The starting design is an 84-residue minibinder set against a bacterial RimI-like enzyme, a ribosomal protein S18 acetylase.

Target sequence: MKGIDLTAGRIAEANEKDLSEILKLQKKAFEMVAVKENNFDIQPLKQTYEEIVQEFAKRKFIKYVLNGAIVGSVRGHADEQNICYVGKLIVHPDFQNAGIGTALMKELERHFSTCSSFEIFTSQNSENTLSLYKKLGYTERYVRKVDNVSIVFMKRENI

Starting design: MSRRELEEFEERFLEFRETEEFFELFLKARDLKRKMGEEEFRREAKKLFREFLGGESENDDRLFDRLMDRFFFFYDDSLFFFFQ

Predicted structure:
Amino acid sequence: MKGIDLTAGRIAEANEKDLSEILKLQKKAFEMVAVKENNFDIQPLKQTYEEIVQEFAKRKFIKYVLNGAIVGSVRGHADEQNICYVGKLIVHPDFQNAGIGTALMKELERHFSTCSSFEIFTSQNSENTLSLYKKLGYTERYVRKVDNVSIVFMKRENI
Amino acid sequence: MSRRELEEFEERFLEFRETEEFFELFLKARDLKRKMGEEEFRREAKKLFREFLGGESENDDRLFDRLMDRFFFFYDDSLFFFFQ
């Protein structure tokens, strides 16, 4: 989508009232992933509201709001070894390739600036996502096969 | 569990999680959790990780709980089925 004016966008921590909208966005974003991987039995499509509420209690959620609507989100949490695990970077299909994913990742990483490293994973077939993570300084650790999908595990040191 | 024991466990886990062996055991544990109740899962998962847990000790349940805490982190479907 050329011409999207991101100066009108707002990035912020999500709150519990946002979870219904984030879950709806999550399912829309992962429909495209499910088609690409030919796998519709994936957790992001099946997650219930009760489950995302439980997840929200354990993770920090970041939202990107454009024209009053949440069009992107990412979440993460740190373990006791100060490793931040980043997950479910989602951007509404109509707003992809406009820097929203980068903005979400940078804001989440800022919230976890004391962590020693950041870890994330994505499908090997998610070429645009892999490119985004590499540009942010993530490097490949290894590839593992899960349910006929090759998952690339990536890490960024916070030195 | 002492601080030293916990630190030693975490170092061993961080090395172990990088291996294909760990990942194979993780997927087996995920499959067990999907098909059985919590008590049966604990028994079967302990068997899967017997070598990593170091056999019988009074700390076996605490080490297993710590391992499952790490598994819950990896076993949480959002981490493994989150395709971006």
């Amino acid at each position: 989508m050329k011409g999207i004016d991101l100066t009108a966008g707002r990035i912020a921590e999500a709150n519990e009232k946002d979870l219904s909208e984030i879950l709806k966005l999550q399912k829309k974003a992962f429909e495209m992933v499910a088609v690409k991987e030919n796998n519709f039995d994936i957790q992001p499509l099946k997650q219930t509201y009760e489950e995302i509420v439980q997840e929200f209690a354990k993770r920090k959620f970041i939202k990107y709001v454009l024209n009053g609507a949440i069009v992107g989100s990412v979440r993460g949490h740190a373990d006791e070894q100060n490793i931040c695990y980043v997950g479910k970077l989602i951007v509404h299909p109509d707003f992809q390739n406009a820097g929203i994913g980068t903005a979400l990742m940078k804001e989440l990483e800022r919230h976890f600036s004391t962590c020693s490293s950041f870890e994330i994973f994505t499908s090997q077939n998610s070429e645009n996502t892999l490119s985004l993570y590499k540009k942010l300084g993530y490097t490949e650790r290894y590839v593992r096969k899960v349910d006929n999908v090759s998952i690339v595990f990536m890490k960024r040191e916070n030195i | 569990m002492s601080r030293r024991e916990l630190e030693e466990f975490e170092e061993r886990f961080l090395e172990f999680r990088e291996t294909e062996e760990f990942f194979e055991l993780f997927l087996k544990a995920r499959d067990l959790k999907r098909k059985m109740g919590e008590e049966e899962f604990r028994r079967e998962a302990k068997k899967l990780f017997r070598e990593f847990l170091g056999g019988e000790s009074e700390n076996d349940d605490r080490l297993f709980d710590r391992l499952m805490d790490r598994f819950f982190f990896f076993y949480d479907d959002s981490l493994f089925f989150f395709f971006q």

The binder lies across the target's strands and neighboring loops. From its first helix, R17 and E18 form salt bridges with the target's E119 and R141. From its second, F23 rests against the target's R144, V146 and F153, while R30 pairs with the target's D147. Its fourth helix and tail, rich in phenylalanine, reach the target's Y85, F121 and I151. All structures and binding outcomes here are computed, with no experiment behind them.

Each candidate makes its replacements in the binder, starting from the best design so far, and is compared with that design.

## Candidate 1

Problem: What does F23E do in the second helix?

Solution: The candidate ranks far worse and is dropped. The phenylalanine lies against the target's R144, V146 and F153, but with glutamate no reliable complex is predicted. A charge probably suits this largely nonpolar patch poorly, even with an arginine nearby.

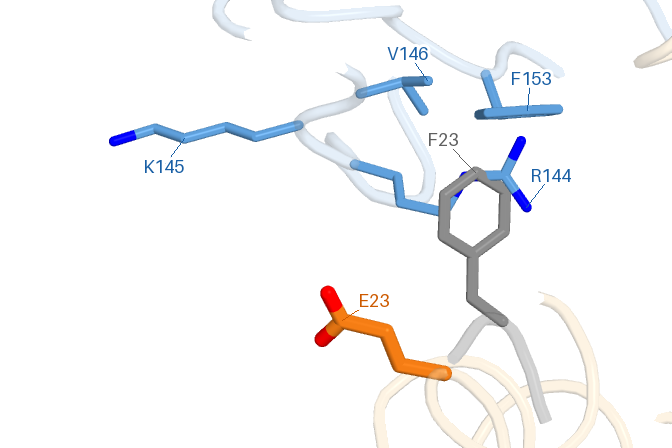
F23E near the target's R144, V146 and F153, with the old side chain gray, the new one orange and target residues blue. In every panel, a dashed line is a polar contact in that particular model; some don't hold up in repeat predictions, and the text doesn't count them.

## Candidate 2

Problem: How does R17H fare in the first helix?

Solution: Predicted binding is reduced, so arginine stays. It forms a salt bridge with the target's E119, despite the nearby positive charge of the target's R141. Histidine only grazes the target's Y142, and the binder moves. Shorter and mostly uncharged, it seems unable to replace the ion pair.

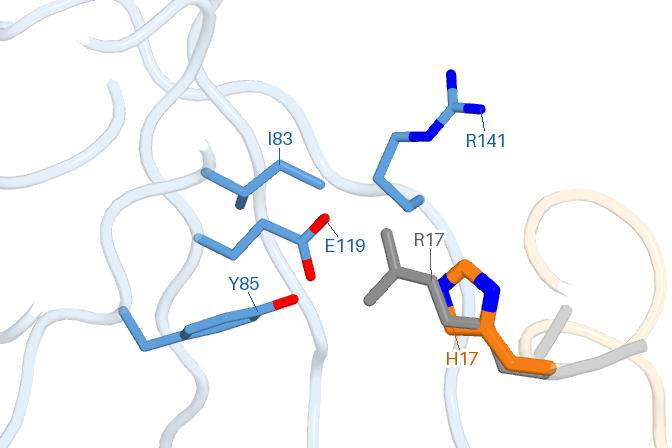
R17H with the target's Y85, E119 and R141.

## Candidate 3

Problem: What follows from F74Y+D77L in the fourth helix?

Solution: The ranking is about level, and neither replacement is kept. Either ring at 74 just brushes the target's Y85. Leucine at 77 meets the target's Y85 and F121, where aspartate only skimmed the target's Q43. However, the binder's L79 and F82 lose hydrophobic contacts, which may offset the gain.

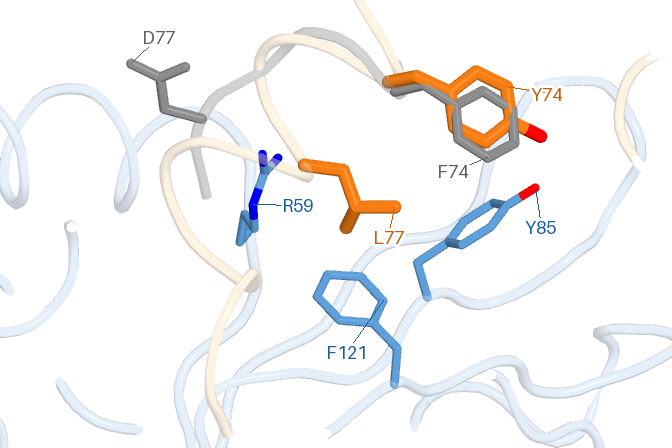
F74Y+D77L with the target's R59, Y85 and F121.

## Candidate 4

Problem: What happens with F23S?

Solution: The candidate ranks far lower and is discarded. As with glutamate, the prediction finds no dependable placement for the binder. Serine carries no charge, so the likely common cause is loss of the large nonpolar ring covering the target's R144, V146 and F153.

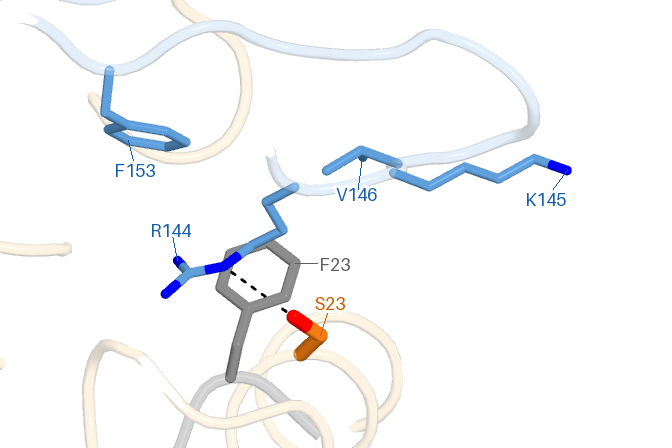
F23S beside the target's R144, V146 and F153.

## Candidate 5

Problem: How does D77H affect the interface?

Solution: It is predicted to improve binding, and this becomes the best design so far. Aspartate hardly reaches the target's Q43, whereas histidine settles against the target's own H77 and Y85. The binder's R17 also gains a hydrogen bond to that tyrosine, though its F23 loses the target's F153. A compact polar ring may suit these aromatic neighbors, since leucine, tried alongside F74Y, brings no net gain.

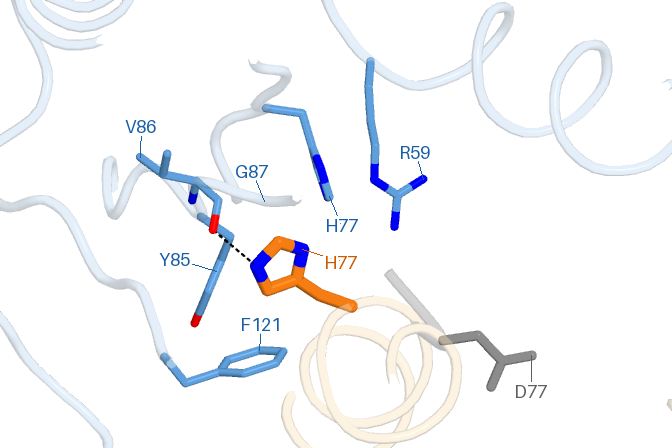
D77H with the target's H77, Y85 and F121.

## Candidate 6

Problem: What does F83N do in the tail?

Solution: Predicted binding is essentially unchanged, and phenylalanine stays. Its ring contacts the target's I42, V146, D147 and V149, while asparagine only grazes the target's K46. The binder repositions, bringing its H77 to the target's F121 and its F80 to the target's K88, perhaps in compensation.

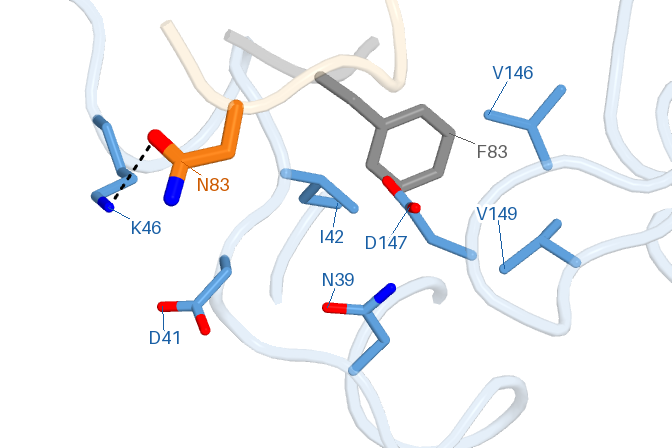
F83N with the target's I42, K46, V146 and V149.

## Candidate 7

Problem: How does E10K+F82Y compare?

Solution: The pair ranks much worse and is set aside. Lysine at 10 keeps contact with the target's Q81 and adds a backbone hydrogen bond. Tyrosine at 82 still meets the target's F121, but the backbone hydrogen bond to the target's Q43 disappears. The binder's R70 also loses its salt bridge to the target's D79, while its R34 gains one to the target's D147. These exchanges do not clearly explain so large a drop.

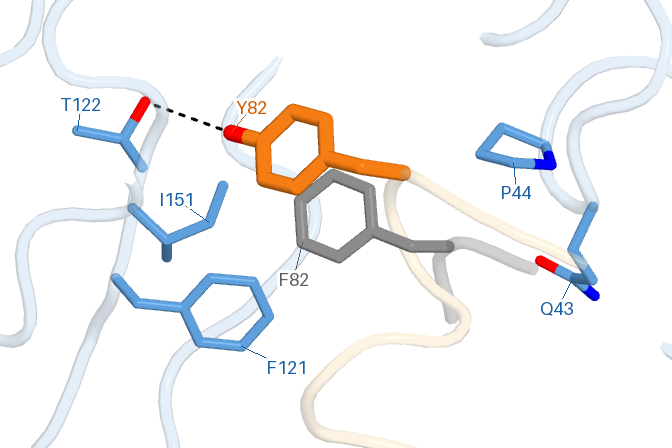
F82Y with the target's Q43, F121 and I151.

## Candidate 8

Problem: What comes of E10K+F80L?

Solution: Predicted binding is greatly reduced, and both replacements are dropped. Beforehand, E10 rests against the target's Q81 and F80 scarcely reaches the target's Q43; afterward, no trustworthy complex emerges. Sharing E10K with the previous candidate makes that charge reversal a suspect, but it is never tested alone.

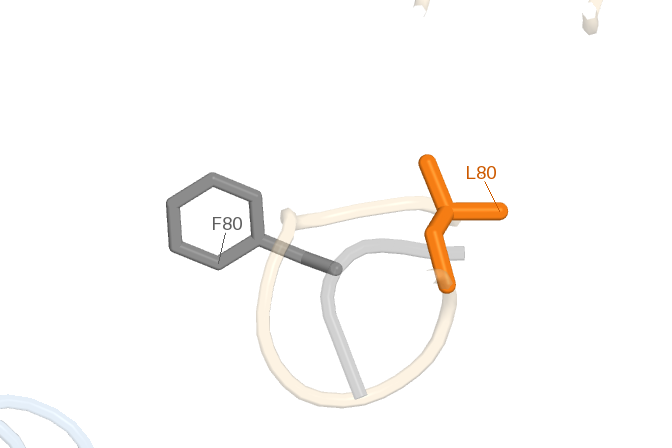
F80L, with no target residue near enough to draw.

## Candidate 9

Problem: What is the effect of F73H+F82K?

Solution: This candidate is predicted to bind more weakly and is not kept. Histidine at 73 retains the target's H77 and Y85 but loses its D79. Lysine at 82 gives up the target's F121 and the backbone bond to its Q43, and the binder shifts. A charge may be unwelcome at that hydrophobic contact, though the two effects cannot be separated.

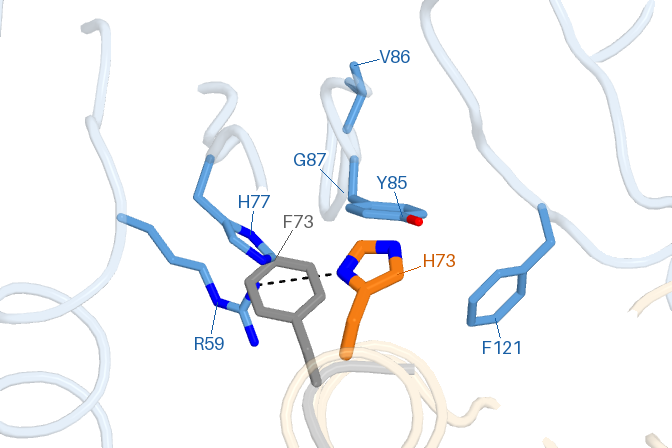
F73H with the target's H77, Y85 and F121.

## Candidate 10

Problem: How does the design respond to D76H?

Solution: It ranks lower, so aspartate remains. The acid forms a salt bridge with the target's K58, whereas histidine merely brushes the target's R59. The binder's F83 also loses contacts. This basic spot appears to favor a negative charge.

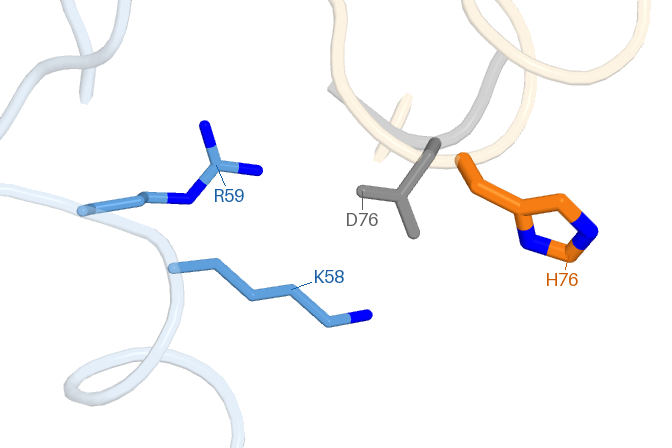
D76H beside the target's K58 and R59.

## Candidate 11

Problem: What does E18K do in the first helix?

Solution: It is predicted to impair binding severely and is rejected. Glutamate pairs with the target's R141, leans on its Y142 and makes a backbone hydrogen bond to its R144. With lysine, no credible docked structure remains, probably because attraction becomes repulsion beside these arginines.

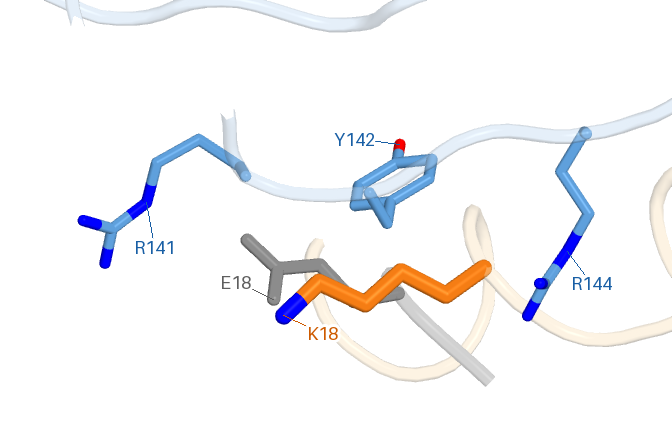
E18K with the target's R141, Y142 and R144.

## Candidate 12

Problem: What happens with S78I+F81N?

Solution: The pair ranks higher and joins D77H in the best design so far. Serine at 78 hardly touches the target's F121, while isoleucine reaches the target's F153. Asparagine at 81 keeps the target's F121 but loses phenylalanine's contact with its R59. Added nonpolar contact at 78 is a plausible cause, but neither replacement is isolated.

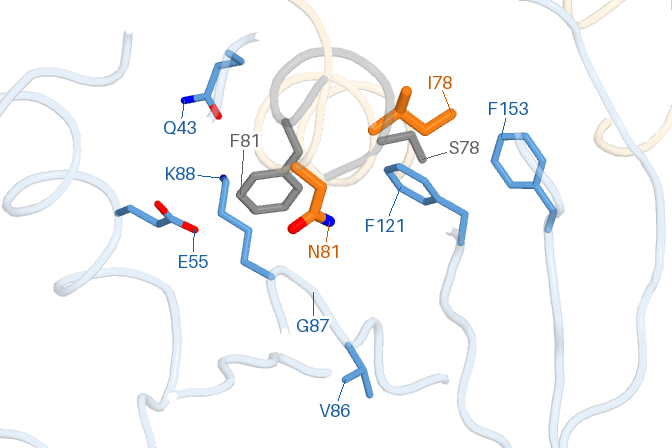
S78I+F81N with the target's K88, F121 and F153.

## Candidate 13

Problem: How does F82L fare in the tail?

Solution: The ranking hardly moves, and phenylalanine is retained. Its ring lies against the target's F121 and I151, and its backbone bonds to the target's Q43. Leucine only skims the target's P44 and F121, but the binder's I78 now contacts that F121, possibly making up the difference.

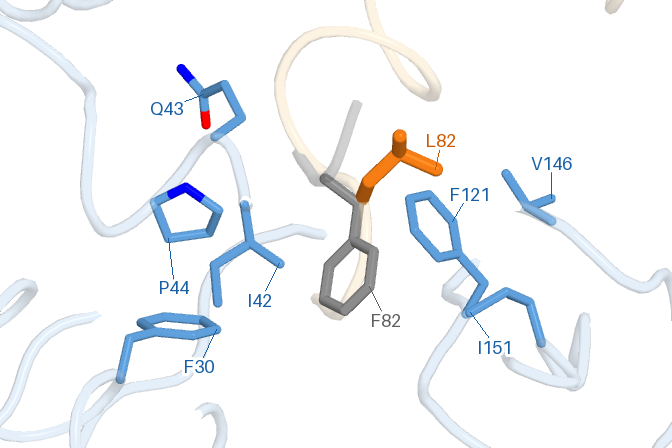
F82L with the target's Q43, P44, F121 and I151.

## Candidate 14

Problem: What follows from F73Q?

Solution: Predicted binding is about the same, so the replacement is not adopted. Phenylalanine covers the target's H77, D79 and Y85; glutamine just brushes its D79 and E80. Meanwhile, the binder's F74 swaps the target's Y85 for F153, and its R34 pairs with the target's D147. The ring at 73 seems dispensable when other contacts adjust.

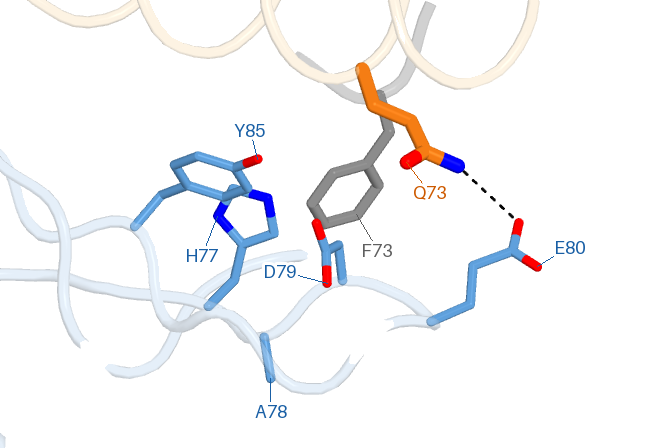
F73Q with the target's H77, D79, E80 and Y85.

## Candidate 15

Problem: How does D76P+H77Y compare?

Solution: It ranks far worse and is abandoned. D76, by now only lightly touching the target's K58 and R59, becomes a proline with no lasting contact. The ring at 77 leaves the target's Y85 for its Q43, and the binder moves. Proline may distort the helix, or tyrosine may be too large for the histidine's place.

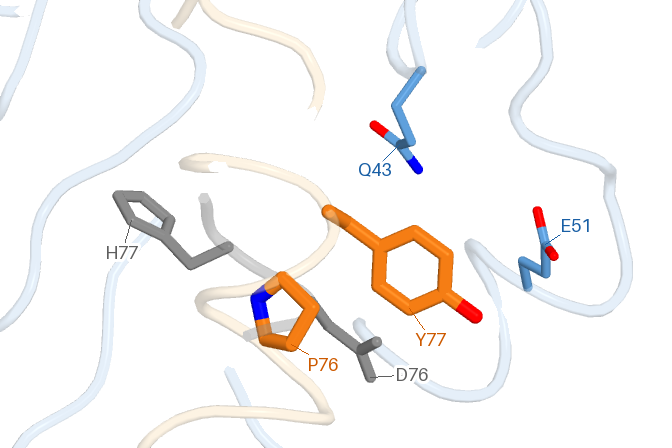
D76P+H77Y with the target's Q43 and E51.

## Candidate 16

Problem: What is the effect of E18L+F73L?

Solution: The candidate is predicted to bind more weakly and goes no further. Leucine at 73 keeps the same target neighbors. Leucine at 18 contacts the target's Y142 and F153 and preserves the backbone bond, but cannot form the salt bridge to the target's R141. The binder's R17 and R70 lose polar contacts too. Given the results for E18K and F73Q, the missing acid is the likelier cause.

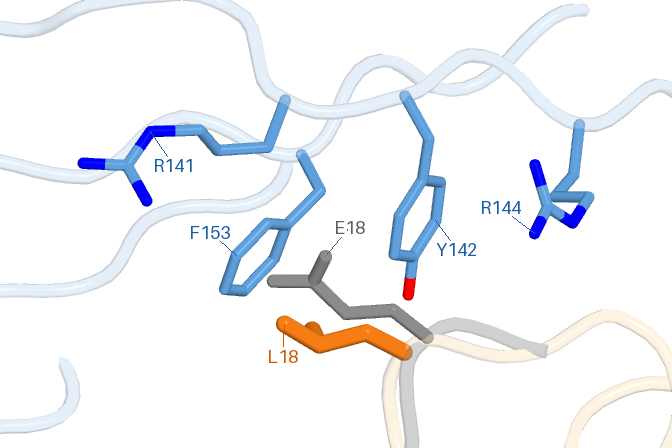
E18L with the target's R141, Y142, R144 and F153.

## Candidate 17

Problem: What does I78L do in the fourth helix?

Solution: Predicted binding is improved, making this the best design so far. Isoleucine contacts the target's F153, while leucine reaches both that ring and the target's F121. The two side chains are the same size, so leucine's more distant branch point probably fits better between the rings.

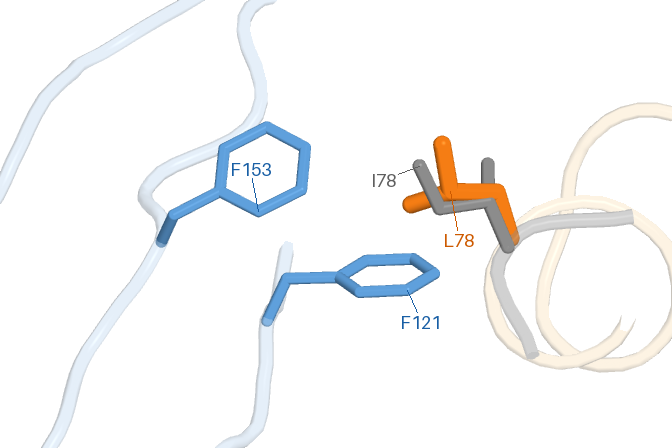
I78L with the target's F121 and F153.

## Candidate 18

Problem: What comes of F80D?

Solution: It ranks about the same and is not carried forward. Phenylalanine rests against the target's E55. Aspartate gains a salt bridge to the target's R59 but puts a like charge near that E55, and the effects may cancel. The backbone hydrogen bond to the target's K88 persists.

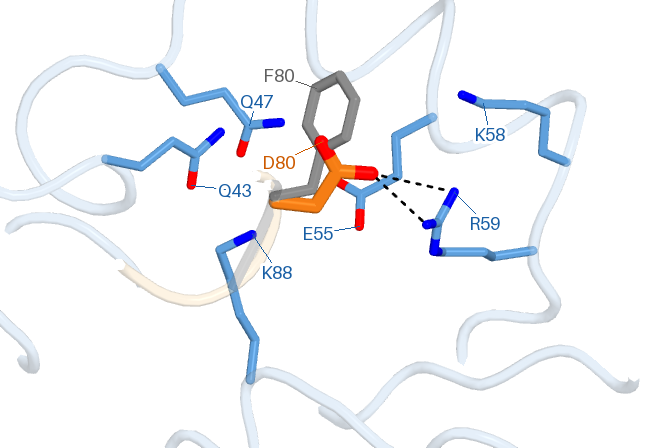
F80D with the target's E55, R59 and K88.

## The final design

The overall best is candidate 17, carrying D77H+S78L+F81N. It ranks far better than the start, and its interface is predicted with confidence.

Final sequence: MSRRELEEFEERFLEFRETEEFFELFLKARDLKRKMGEEEFRREAKKLFREFLGGESENDDRLFDRLMDRFFFFYDHLLFNFFQ

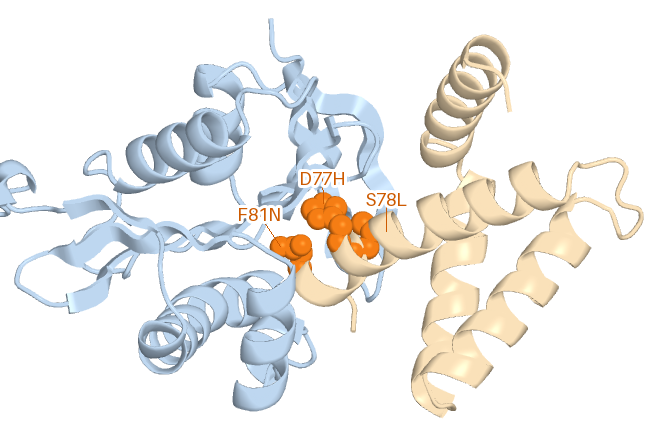
The final complex, with the target pale blue, the binder pale orange and the side chains that differ from the start as orange spheres.

## What this target wants from a binder

The predictions favor a large nonpolar side chain at binder position 23, against the target's R144 and V146, and leucine at 78, between the target's F121 and F153. They favor histidine at 77, beside the target's Y85. Asparagine at 81 hydrogen-bonds to the backbone of the target's K88 in the final design, though its separate contribution is unknown.

Around these contacts, the predictions favor complementary charges: arginine at 17 for the target's E119, glutamate at 18 for its R141, and aspartate at 76 for its K58. Binder positions 73, 80, 82 and 83 are more forgiving, each accepting a single replacement with little predicted change.

The predictions argue against glutamate or serine at 23, lysine at 18, and histidine at 17 or 76. Lysine at 10, leucine at 18, lysine or tyrosine at 82, and D76P+H77Y also call for caution, although that evidence comes only from paired replacements.